User: Which surface does this minibinder cover on its target, a putative hydrolase?

Target sequence: MARLAAFDMDGTLLMPDHHLGEKTLSTLARLRERDITLTFATGRHALEMQHILGALSLDAYLITGNGTRVHSLEGELLHRDDLPADVAELVLYQQWDTRASMHIFNDDGWFTGKENPALLQAFVYSGFRYQIIDVKKMPLGSVTKICFCGDHDDLNTLADPAIRSIRRACTFMFFPPRIASKCCRWAAIKALY

Starting binder: GEKIQFYLLTPGQAYELYLRRRANGFDASVEYDKRTGEIAAAVSYATFDELPTVVDEVEEVLQ

The two are predicted to dock like this:
């Protein structure tokens, strides 16, 4: 018999100051005392979430990268849903008529082509950060998603025709702007399901 | 908004949690299992500051 509490939170597990209070942690412990399994769902990367939970000594199922990875209580990979390598290649080599920056996420982390220190303010608590790389030389295995970060107008220039040139093996998503961030808005290309 | 879903062992417990949340003035809903037509979860929207109250209600339902 399974009892589950699932928290569908897009990184809001952290307070506005990106810290879990003692009260919140003790309340989550009450659920575990009742043999209720915790599950967190987020758009954050698995490495970021595993670090956060490890620092808190908190065991939970993790659904990360907008559903592209699922990890067990013990940190075992239970599910993966990669952006297919041929789709990722097409996205990387597409001429995008935009000023939005491209960001690639895979099992090794977060990659982009140019420094953007303001973007990192949204990740100050976790310390999660990108590595600078030539995005056209990016390894194509284990890509969870490719994101664009820019203002509203820059993201709107990612017109539907450009997305339609990609095979029907991906989902295109817009995300609302994050509070207290100097960073841009996000749009993501990930596996269809 | 934050969304908390509780998958409890019986449809009655999920429905009782839903009723308690609504009676206390909070947004809540139920989800149905399309295969059986039974209630599968009570869904509530809460902040983390409100979480202790939600857990109190869950504990009352589980008694």
């Amino acid at each position: 018999m399974a009892r589950l509490a699932a928290f569908d939170m897009d990184g809001t597990l952290l307070m506005p100051d990106h810290h879990l209070g003692e009260k919140t942690l003790s309340t989550l412990a009450r659920l575990r005392e009742r043999d209720i399994t915790l599950t967190f769902a987020t758009g954050r990367h698995a490495l970021e979430m595993q670090h956060i939970l490890g620092a808190l000594s908190l065991d939970a199922y993790l659904i990360t990268g907008n559903g592209t990875r699922v990890h067990s209580l013990e940190g075992e990979l239970l599910h993966r849903d990669d952006l297919p390598a041929d789709v990722a290649e097409l996205v990387l080599y597409q001429q995008w008529d935009t000023r939005a920056s491209m960001h690639i996420f895979n099992d090794d982390g977060w990659f982009t082509g140019k420094e953007n220190p303001a973007l990192l303010q949204a990740f100050v608590y976790s310390g999660f950060r990108y590595q600078i790389i030539d995005v056209k030389k990016m390894p194509l295995g284990s890509v969870t998603k490719i994101c664009f970060c820019g203002d509203h107008d820059d993201l709107n220039t990612l017109a539907d025709p450009a997305i339609r040139s990609i095979r029907r093996a991906c989902t295109f998503m817009f995300f609302p702007p994050r509070i207290a961030s100097k960073c841009c808005r996000w749009a993501a290309i990930k596996a269809l399901y | 908004g934050e969304k908390i879903q509780f998958y409890l062992l019986t449809p009655g417990q999920a429905y009782e949690l839903y009723l308690r949340r609504r009676a206390n003035g909070f947004d809540a809903s139920v989800e149905y299992d399309k295969r059986t037509g039974e209630i599968a979860a009570a869904v509530s929207y809460a902040t983390f500051d409100e979480l202790p109250t939600v857990v109190d209600e869950v504990e009352e339902v589980l008694q």

Model: It covers a strand, a neighbouring helix and nearby loops. The binder's first strand pairs with the backbone of target L4, A6 and D8. Its second helix lies against target T27, L28 and L31, with acidic side chains reaching R30. All structures and effects described here come from computation, not from laboratory measurement.

User: What does E59Y+L62W do in the binder's second helix?

Model: Predicted affinity falls. Binder E59 forms a salt bridge with target R30 and rests against R34, while L62 only grazes target R34 and I36. The mutant cannot be placed reliably, so its contacts are unknown. The large aromatic rings may fit poorly here, but neither substitution can be blamed alone. The start remains the working design.

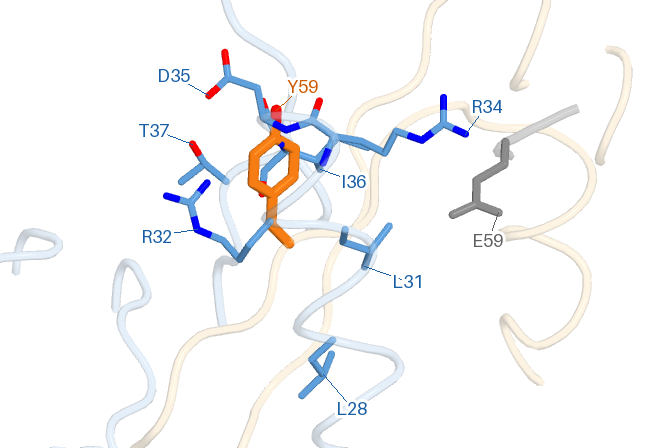
E59Y, with the mutant laid onto the earlier pose near target L31, R34 and I36; the old side chain is gray, the new one orange and target residues blue. Only one of the repeated predictions is pictured each time, with dashes for its possible hydrogen bonds; the text follows the consensus of the predictions, so the two can differ.

User: How about V55N, in the same helix?

Model: This mutant is a poorer predicted binder. Binder V55 nestles against target T27, R30 and L31, and no dependable pose emerges with asparagine. A polar amide probably suits this spot badly, since it would shed water to face largely nonpolar atoms. Valine stays.

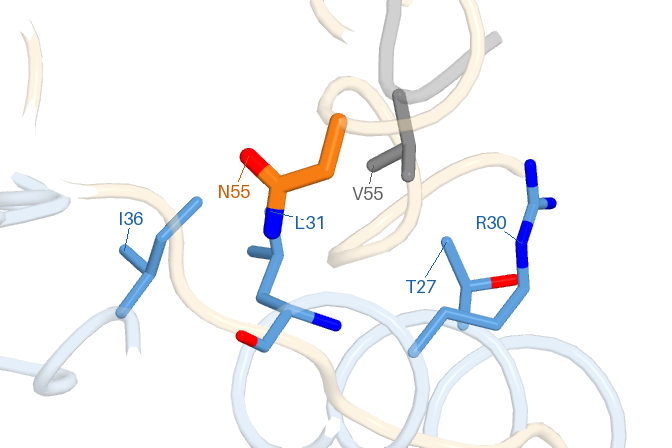
V55N, laid onto the earlier pose beside target T27, R30, L31 and I36.

User: And F48R, also in that helix?

Model: Predicted binding is stronger. Binder F48 lies against target M9, L13 and T24, whereas arginine hydrogen-bonds to the backbone of target T12 and L14 and touches M15. Binder V58 also gains contact with target L31. The likely advantage is that arginine can donate hydrogen bonds to the loop's carbonyl groups, which a phenyl ring cannot. F48R enters the working design.

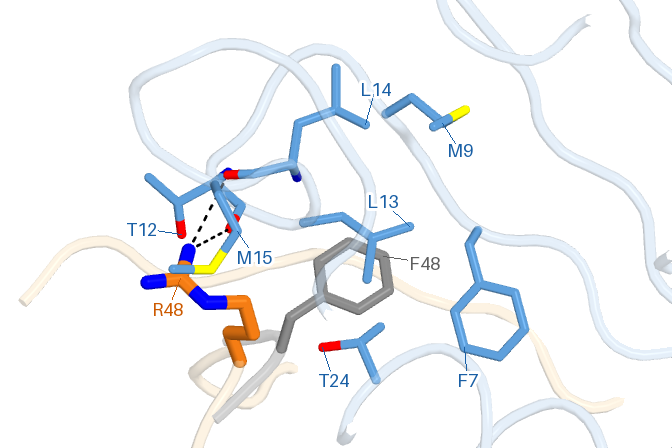
F48R among target M9, T12, L13, L14, M15 and T24.

User: What happens with Q5N+E59P?

Model: Predicted affinity falls sharply. In the working design, binder Q5 on the first strand makes a backbone hydrogen bond with target D8, and E59 forms salt bridges with target R30 and R34. The mutant has no trustworthy pose. Proline removes the charge and tends to disrupt helices, while asparagine is less suited to strands than glutamine. Either could contribute, and neither is kept.

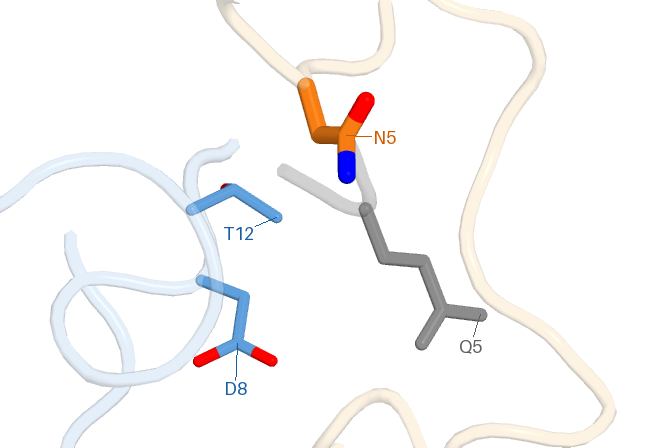
Q5N with target D8 and T12.

User: What about E2T, at the beginning of the first strand?

Model: It outperforms the working design in silico. Binder E2 touches target T12 and hydrogen-bonds to it through its own backbone. Threonine bonds to the backbone of target T12 and L13 and sits against L13. A compact, strand-friendly residue may fit this loop better, and removing a negative charge near target D8 could also help. E2T is carried forward with F48R.

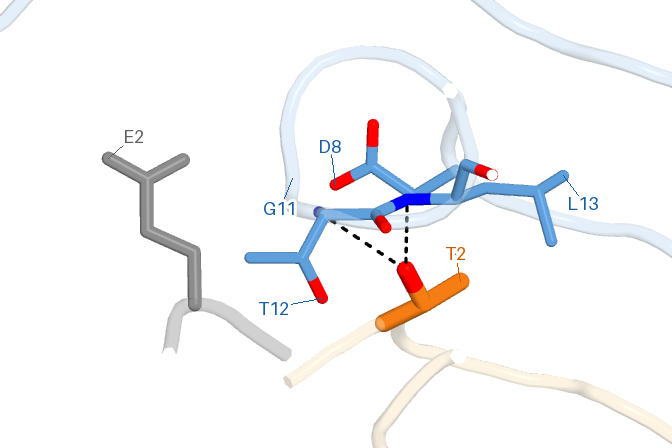
E2T, with the old binder laid onto the new pose, near target D8, G11, T12 and L13.

User: How does E57L fare in the second helix?

Model: The predicted effect is negative. Neither glutamate nor leucine makes a lasting contact with the target. Elsewhere, binder F6 gains contact with target L31, while binder L51 loses target L28 and binder V58 loses target L31. These shifts do not clearly explain the result, and E57 is retained.

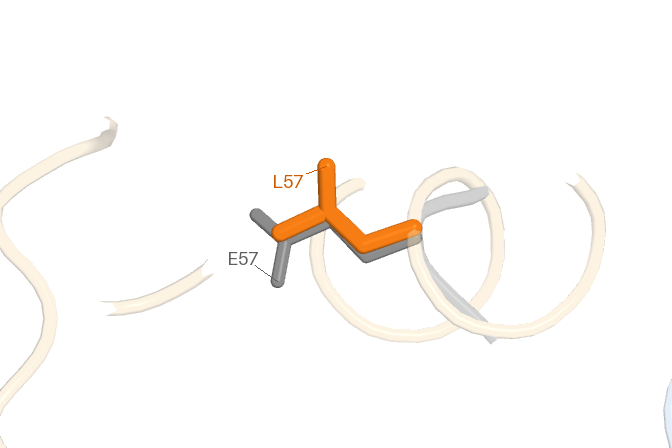
E57L, with no target residue close enough to be drawn.

User: What does V55Q give?

Model: Predicted binding is much weaker. Valine's fit against target T27, R30 and L31 gives way to a complex that cannot be modelled with confidence. Both asparagine and the longer glutamine fare badly, which suggests that the site favors a compact hydrophobic side chain. The working design keeps V55.

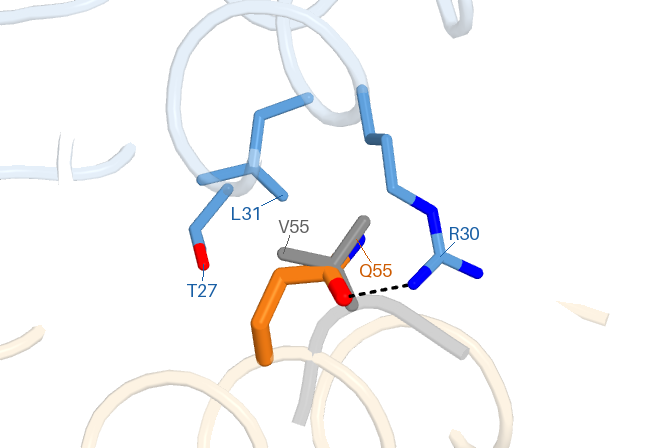
V55Q facing target T27, R30 and L31.

User: And K3G, in the first strand?

Model: The mutant underperforms in silico. Binder K3 pairs its backbone with target D8, but glycine only brushes target A6, F7, D8 and T12. Binder T2 also loses its hydrogen bond and packing with target L13, and binder L51 loses target L28. Glycine's flexibility probably loosens the strand and its neighbours, so lysine stays.

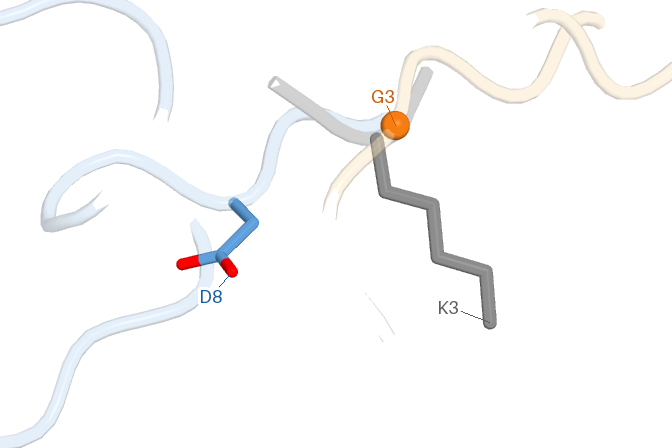
K3G next to target D8.

User: What is the effect of E59Q?

Model: Predicted affinity is about the same. The salt bridge to target R30 becomes a hydrogen bond, and the contact with target R34 disappears. A neutral polar partner for R30 seems sufficient, so the charge at binder position 59 appears dispensable. With no clear gain, E59 remains.

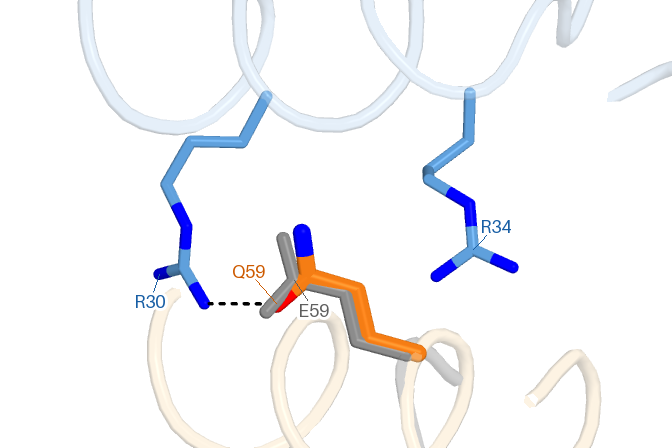
E59Q with target R30 and R34.

User: How does K3H compare?

Model: The predicted effect is neutral. Histidine keeps the backbone hydrogen bond that lysine makes with target D8. Binder T2 trades its bonds to the backbone of target T12 and L13 for bonding to that of D8. Strand pairing seems to matter more here than lysine's charge. The working design is unchanged.

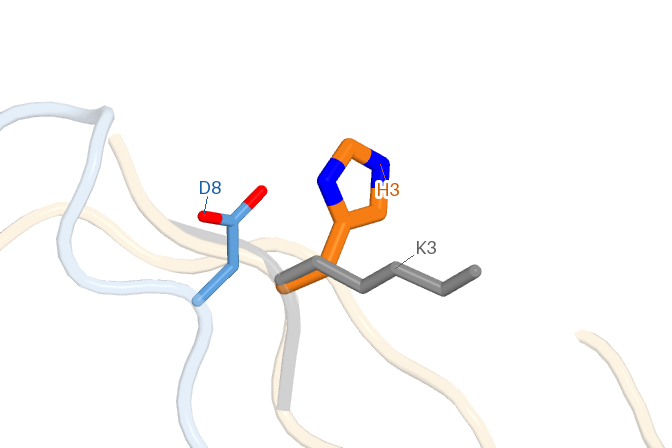
K3H beside target D8.

User: What about L9D+S44V, in a loop and the third strand respectively?

Model: Predicted affinity rises. Binder L9 leans on target R3, and aspartate preserves that contact while adding a salt bridge. Binder position 44 has no persistent target contact as serine or valine. Binder F6 gains target L31, while binder L51 and V58 lose target L28 and L31 respectively, but the same shifts accompany E57L and so explain little. The new charge pair is a plausible cause, though valine might also stabilize its strand, and their effects cannot be separated. Both join the working design.

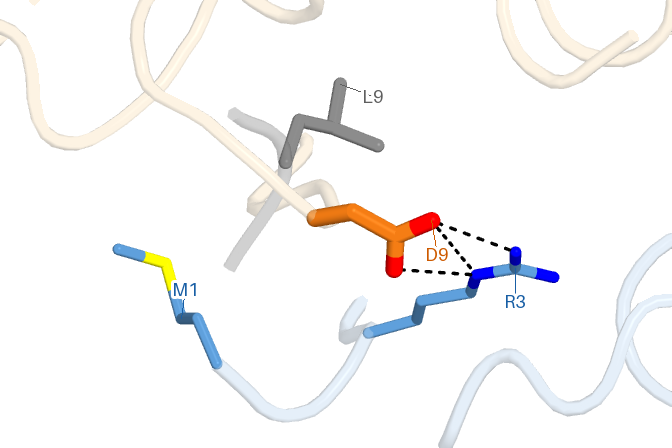
L9D near target M1 and R3.

User: What does K3N do?

Model: It performs on a par with the working design in silico. Like lysine, asparagine pairs with the backbone of target D8, while binder T2 gains a hydrogen bond to that backbone and loses its bond to target L13. Position 3 apparently accepts varied side chains as long as the pairing holds. K3N is not adopted.

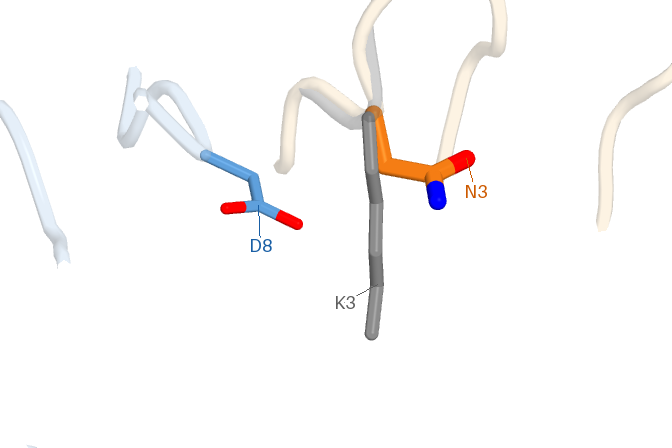
K3N alongside target D8.

User: And I4V+L62I, in the first strand and second helix?

Model: Predicted binding hardly changes. Binder position 4 touches target F7 as either isoleucine or valine. Binder L62 contacts target R3, and isoleucine reaches R34 as well. The backbone of binder P52 gains a hydrogen bond to target R30, while binder L51 loses target T27. These conservative hydrophobic substitutions seem tolerated together, but neither is carried forward.

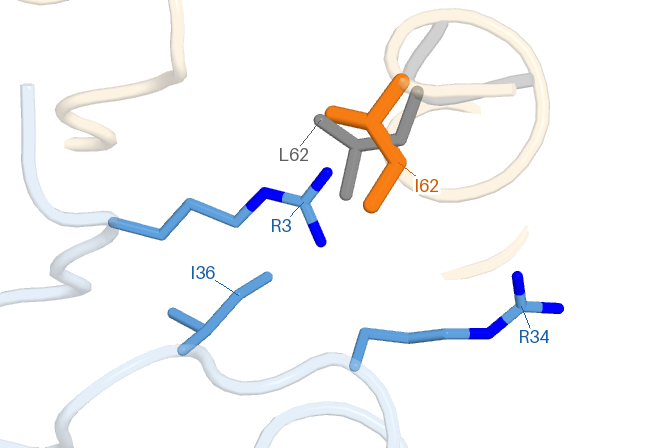
L62I among target R3, R34 and I36.

User: How does F6Y fare in the first strand?

Model: It is an equally good predicted binder, or nearly so. Either ring lies against target A5 and L31, suggesting that the added hydroxyl offers little. Binder P52 gains a backbone hydrogen bond to target R30, while packing is lost between binder T2 and target L13, and between binder L51 and target F7 and T27. F6 stays.

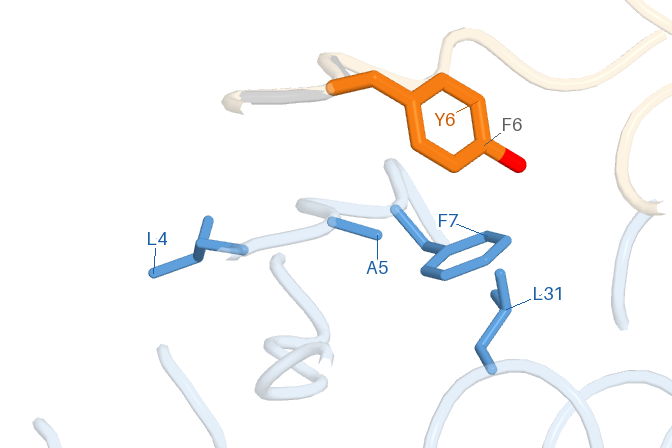
F6Y with target L4, A5, F7 and L31.

User: What comes of T2I+I4V?

Model: Predicted affinity holds roughly steady. Isoleucine gives up threonine's hydrogen bonds to target T12 and L13 but still rests on L13. Valine at binder position 4 keeps target F7 and adds A5. The benefit of E2T may therefore owe more to shape or charge removal than to hydrogen bonding, although I4V could be masking a loss. Neither substitution is kept.

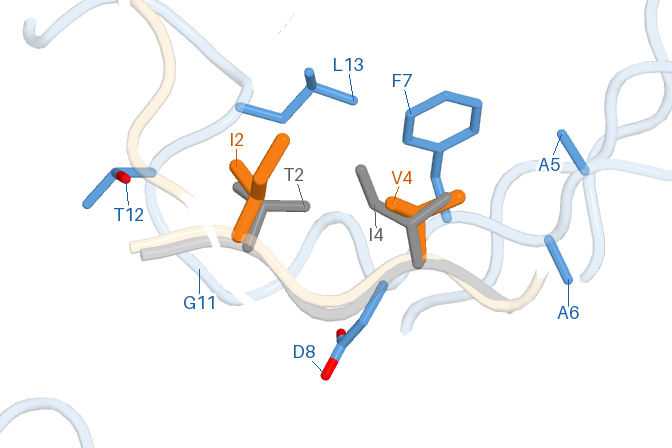
T2I+I4V near target A5, F7, D8, T12 and L13.

User: Which design ranks best overall?

Model: The one carrying E2T+L9D+S44V+F48R. It is a far better predicted binder than the start, and its interface is modelled with confidence.

Its sequence: GTKIQFYLDTPGQAYELYLRRRANGFDASVEYDKRTGEIAAAVVYATRDELPTVVDEVEEVLQ

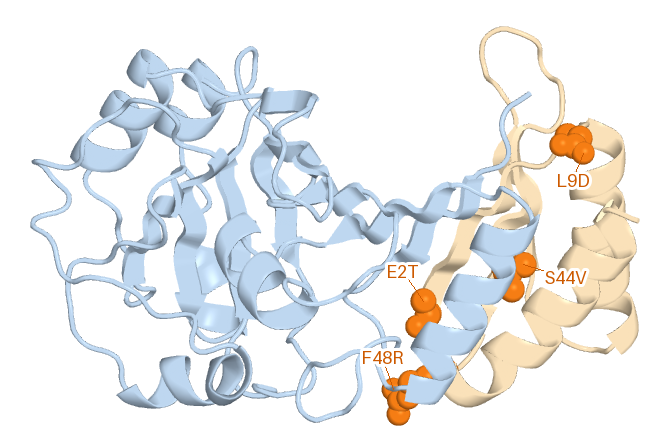
The whole final complex, with the target pale blue, the binder pale orange and the side chains of E2T+L9D+S44V+F48R as orange spheres.

User: What does this target want from a binder?

Model: The predictions favor a firm strand in which binder positions 3, 5 and 7 pair with the target backbone. Lysine, histidine and asparagine all serve at position 3. A branched hydrophobic residue at 4 covers target F7, and an aromatic ring at 6 meets target A5 and L31. At the strand's ends, they favor an uncharged, branched residue at 2 against target L13 and probably aspartate at 9 for target R3, though that appears only together with valine at 44.

On the helix, they favor arginine at binder position 48 for the backbone of target T12 and L14, and valine at 55 against target T27, R30 and L31. Binder L51, P52 and L62 add nonpolar contact, while D56 and E59 engage target R30, with glutamine also acceptable at 59.

They disfavor glycine at 3, polar amides at 55 and leucine at 57, even though that position lacks a steady target contact. They also argue against bulky aromatics at 59 and 62 together, and against proline at 59 combined with asparagine at 5.